The target is bacterial phosphoribosylglycinamide formyltransferase.

Target sequence: MSEQQIERVRRLCLALPETSEKLSHGEPTFFVVKKVFVMFANNHHDDGRIAVWLPVPPGAQPALIASSPEAYFRPPYVGHRGWVGIELGRISDDDLNYHIQVAWELIAPKRLLARRDNLP

Starting nanobody, numbered sequentially along the chain: ELQLVESGGGLVQAGGSLTVSCAASGRTFSDYVMGWSRQAPGKERELVAVILSGGATFYADTVKGRFTISRDNAKNTLYLQMNSLKPEDTAMYYCAAKDYTEGNRRYWGQGTQVTVSG

All structures and binding changes here are computed predictions, not experimental observations.

## Step 1: K98I

Against the starting design, K98I lowers predicted affinity and is dropped. Binder Lys98, in CDR3, only grazes target Gln101 and Pro120, yet the isoleucine variant cannot be placed reliably on the target. Such light contacts do not explain the loss.

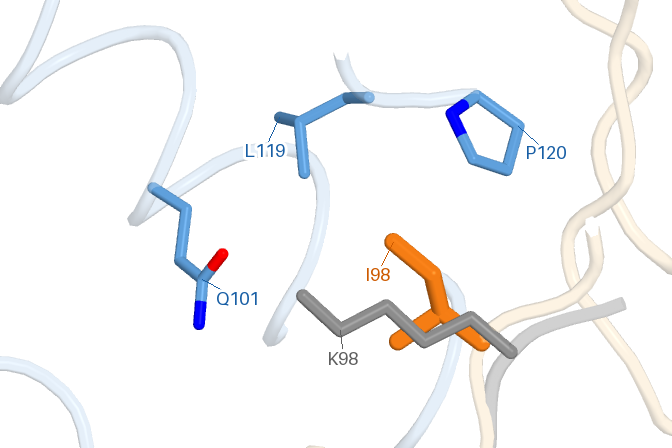
K98I, with the old side chain gray, the new one orange, and target Gln101, Leu119 and Pro120 blue. Throughout, dashed lines are the polar contacts of just the one model drawn; some don't hold up in repeat predictions, and the text doesn't count them.

## Step 2: V33F

The computed verdict on V33F is detrimental, so valine stays. Binder Val33, in CDR1, rests against target Asp94 and Tyr98. Phenylalanine gives no dependable pose, perhaps because its ring is too bulky to fit beside this helix.

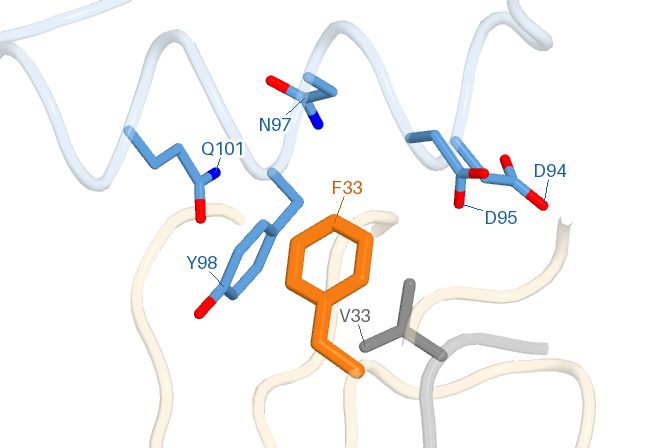
V33F beside target Asp94, Asp95 and Tyr98.

## Step 3: L52V

For L52V, the predicted change in binding is a decrease, and the edit is discarded. Binder Leu52, in CDR2, lies against target Asp95 and Tyr98. The variant's placement is uncertain, but valine, one carbon shorter, probably cannot reach the same surface.

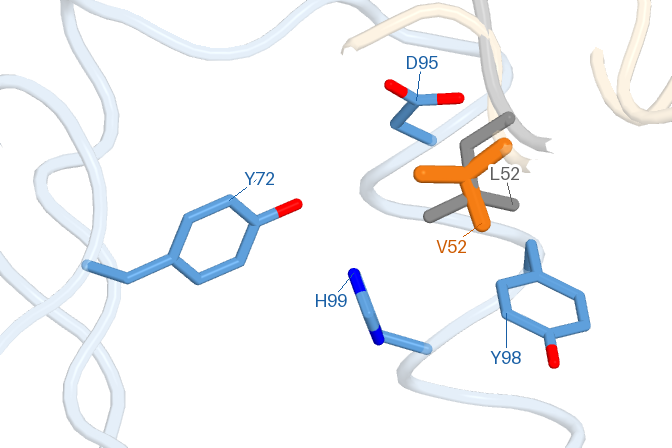
L52V among target Tyr72, Asp95, Tyr98 and His99.

## Step 4: R106W

R106W is predicted to leave affinity about where it is and is not kept. In CDR3, binder Arg106 just brushes target Pro120, whereas tryptophan covers Tyr98, Leu119 and Pro120. Meanwhile binder Tyr100 loses target Gln101, and binder Thr101 loses both its packing with Asp93 and its backbone hydrogen bond to Asp94. The gains and losses may cancel.

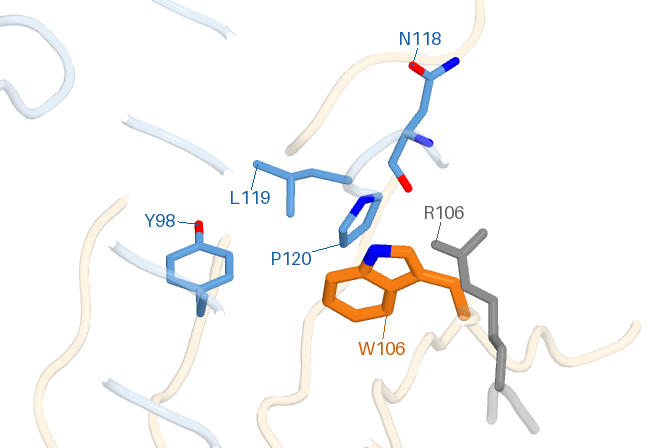
R106W with target Tyr98, Leu119 and Pro120.

## Step 5: V33K

The V33K variant is modelled as a far weaker binder than the running best and is rejected. Valine's fit against target Asp94 and Tyr98 gives way to an undefined pose. Lysine might seem a good partner for the aspartate, but together with phenylalanine this suggests that the site needs something compact and nonpolar.

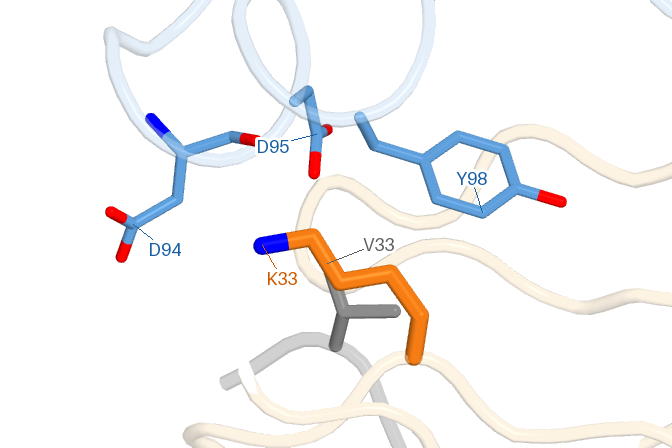
V33K near target Asp94, Asp95 and Tyr98.

## Step 6: Y32F, L52Y, K98R and R105P

Together, Y32F, L52Y, K98R and R105P sharply lower predicted affinity, and none is kept. Of the original binder residues, only Leu52 packs firmly, on target Asp95 and Tyr98. Binder Tyr32 and Lys98 make glancing contacts, and Arg105 has no steady partner. The variant has no trustworthy pose. Crowding at 52 or a proline constraining CDR3 could contribute, but no single edit can be blamed.

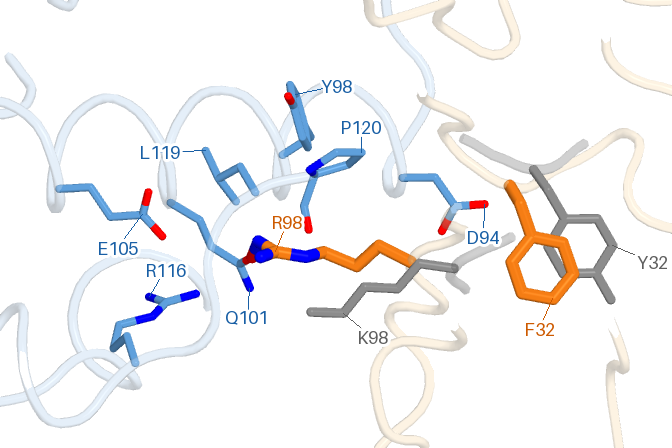
K98R and Y32F with target Asp94, Tyr98, Gln101 and Pro120.

## Step 7: D99T

D99T comes out as beneficial in the prediction and becomes the running best. Binder Asp99, in CDR3, holds a negative charge close to target Asp94. Threonine is neutral and hydrogen-bonds to that same residue, so a repulsion plausibly becomes an attraction. Next door, binder Tyr100 picks up target Leu12 and leaves Tyr98 and Gln101, while binder Thr101 loses its packing with target Asp93.

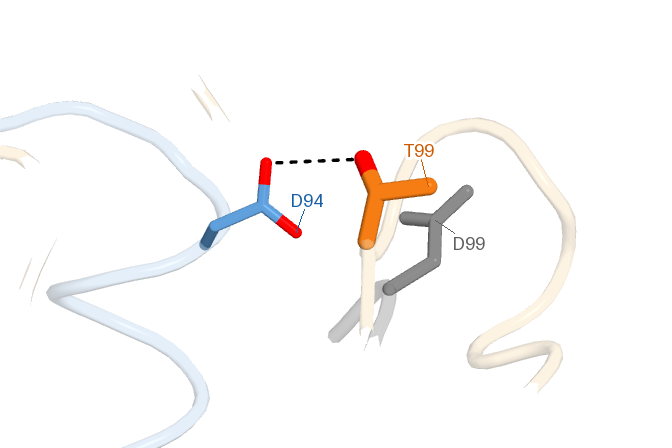
D99T beside target Asp94.

## Step 8: L52N

The computed change for L52N is a large decrease in binding, so leucine remains. In the running best, binder Leu52 contacts target Asp95, Tyr98 and His99; with asparagine, no convincing complex emerges. Asparagine is similar in size but polar, which suggests that hydrophobic character matters here as well as reach.

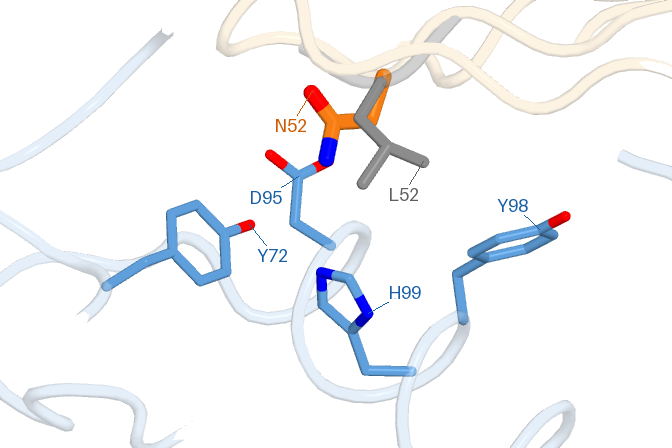
L52N laid onto the earlier design's pose, with target Tyr72, Asp95, Tyr98 and His99.

## Step 9: N104R

N104R is expected to roughly preserve affinity and is not carried forward. Binder Asn104, in CDR3, hydrogen-bonds to target Asn97, while arginine instead lies along Leu16 and Pro17. Binder Val33 also loses target Asp94, and binder Phe58 loses target His99. It looks like an even trade.

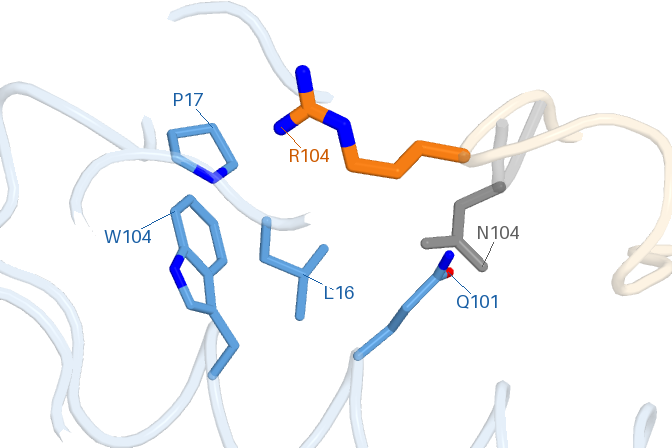
N104R, with the old binder laid onto the new pose, near target Leu16, Pro17, Gln101 and Trp104.

## Step 10: L52G

Built from the running best, L52G is predicted to be much the weaker binder and is dropped. Glycine removes the side chain that meets target Asp95, Tyr98 and His99, and the pose becomes unreliable. Lost packing is the likely cause, possibly compounded by a looser CDR2.

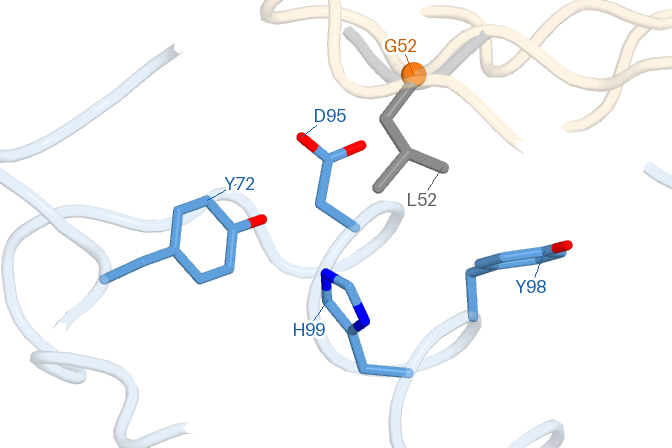
L52G laid onto the earlier design's pose, beside target Tyr72, Asp95, Tyr98 and His99.

## Step 11: S53T

S53T raises predicted affinity and joins D99T in the running best. Binder Ser53, in CDR2, hydrogen-bonds to target Ser92 and Asp95, with a backbone bond to Asp95 too. Threonine keeps these bonds and adds packing against Asp95. Its extra methyl group seems to improve the fit without disturbing the hydroxyl.

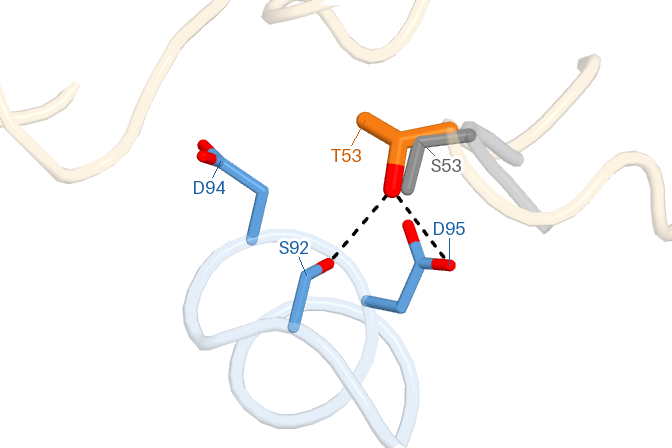
S53T with target Ser92, Asp94 and Asp95.

## Step 12: L52V, T53V, A56S and F58H

The computed verdict on L52V, T53V, A56S and F58H together is strongly detrimental, and all are discarded. In the binder, they shorten Leu52, remove the Thr53 hydroxyl that serves target Ser92 and Asp95, and put a more polar ring where Phe58 meets target Ala60, Leu64, Tyr98 and His99. Binder Ala56 has only marginal contacts to lose. The new pose is unresolved. L52V is already unfavorable alone, but the other edits' shares cannot be separated.

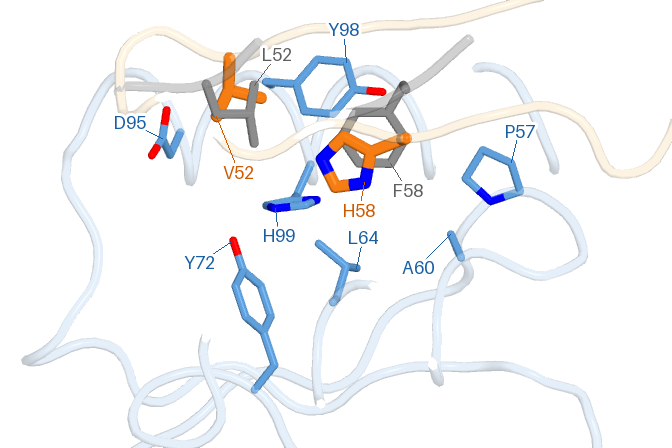
F58H and L52V with target Ala60, Leu64, Asp95, Tyr98 and His99.

## Step 13: A56Y

For A56Y, the predicted change in binding is an increase, and the edit is kept. Binder Ala56, in CDR2, scarcely reaches target Leu64 and Ser67. Tyrosine settles against helical Ala63 and Leu64, a nonpolar patch that probably suits its ring. Binder Val50 also gains contact with target Pro120.

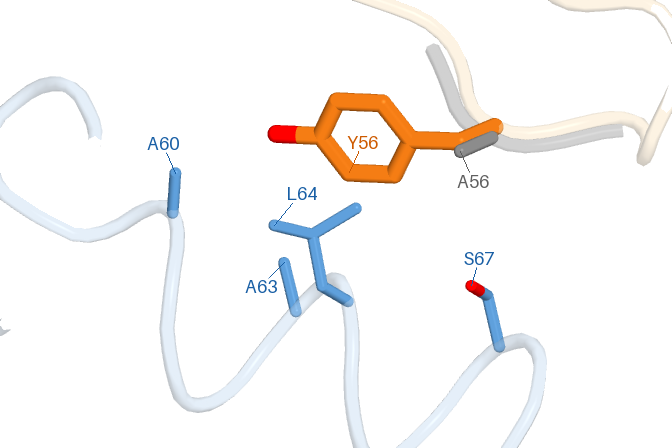
A56Y near target Ala60, Ala63, Leu64 and Ser67.

## Step 14: M34Y

Compared with the running best, M34Y is predicted to bind about equally and is left out. Either side chain at this CDR1 position only skims target Pro120, which may be why the swap matters little. Binder Arg106 loses its packing with that proline at no evident cost.

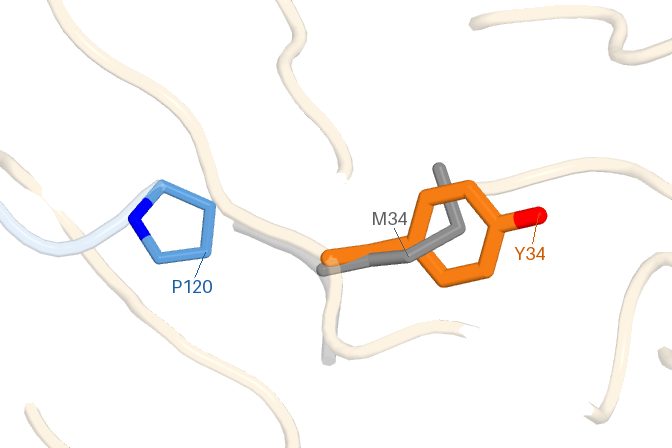
M34Y beside target Pro120.

## Step 15: Y32F

The Y32F variant is modelled as neither clearly stronger nor weaker, so tyrosine stays. Neither ring makes a lasting target contact from this CDR1 position, and the hydroxyl appears dispensable. Binder Val50 loses target Pro120, again without an obvious penalty.

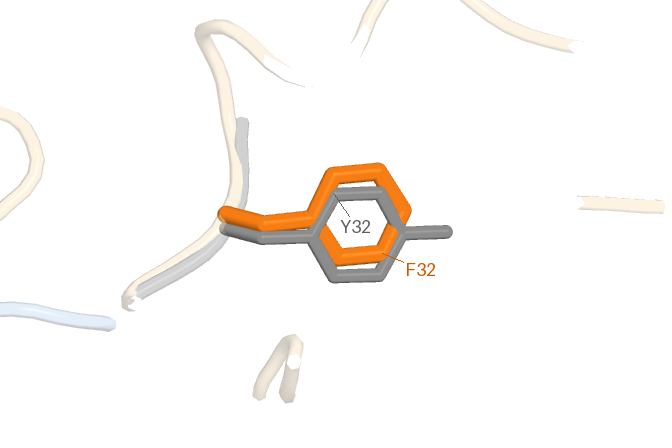
Y32F, with no target residue close enough to be drawn.

## Step 16: F29I, Y56A, Y100F and R105K

Together, F29I, Y56A, Y100F and R105K raise predicted affinity, and all enter the running best. Binder positions 29 and 105 have no steady target contact before or after. Binder Phe100 keeps the backbone hydrogen bond to target Asp94, but packs against Asp94 and Asn97 instead of Leu12 and Asp93. The binder's restored Ala56 meets target Tyr72 rather than Ala63 and Leu64.

Elsewhere, binder Val33 gains target Tyr98, binder Phe58 gains target Ala60, and binder Thr57 forms a backbone hydrogen bond to target Ser67. Binder Val50 and Arg106 release target Pro120, and Arg106 also leaves Leu119. The interface seems to reseat, which could explain why giving up Tyr56 is tolerated, but no edit can be credited alone.

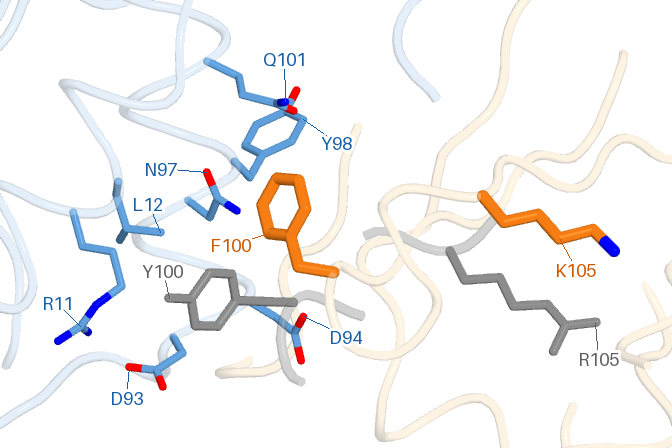
Y100F and R105K with target Leu12, Asp93, Asp94 and Asn97.

## The overall best

The step 16 design is the overall best, predicted to bind far better than the start. It carries F29I, S53T, D99T, Y100F and R105K.

Final sequence: ELQLVESGGGLVQAGGSLTVSCAASGRTISDYVMGWSRQAPGKERELVAVILTGGATFYADTVKGRFTISRDNAKNTLYLQMNSLKPEDTAMYYCAAKTFTEGNKRYWGQGTQVTVSG

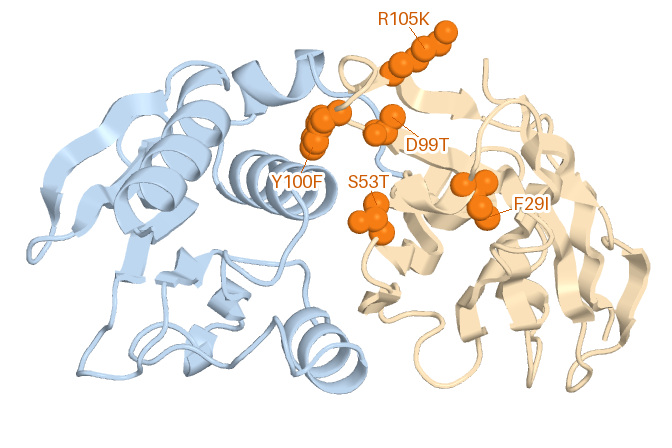
The final complex, with the target pale blue, the binder pale orange and side chains that differ from the start as orange spheres.

## What this target wants

The predictions favor close nonpolar packing around target Tyr98, supplied by binder Val33, Val50, Leu52 and Phe58. Position 33 does best with compact valine, and position 52 with leucine's full hydrophobic side chain.

Around target Ser92, Asp94 and Asp95, they favor neutral hydrogen-bonding partners: binder Thr53 and Thr99, supported by backbone bonds from Thr53, Gly54 and Phe100, with Phe100 also packing against target Asp94 and Asn97. Binder Lys98, which ends up hydrogen-bonded to target Gln101, is preferred to isoleucine. Position 56 depends on context, with tyrosine helping alone and alanine present in the best combination.

The predictions argue against a negative charge facing target Asp94, a bulky or charged residue at binder position 33, and a shorter or polar one at 52. Extra packing on the target's terminal Leu119 and Pro120 brings no clear predicted benefit.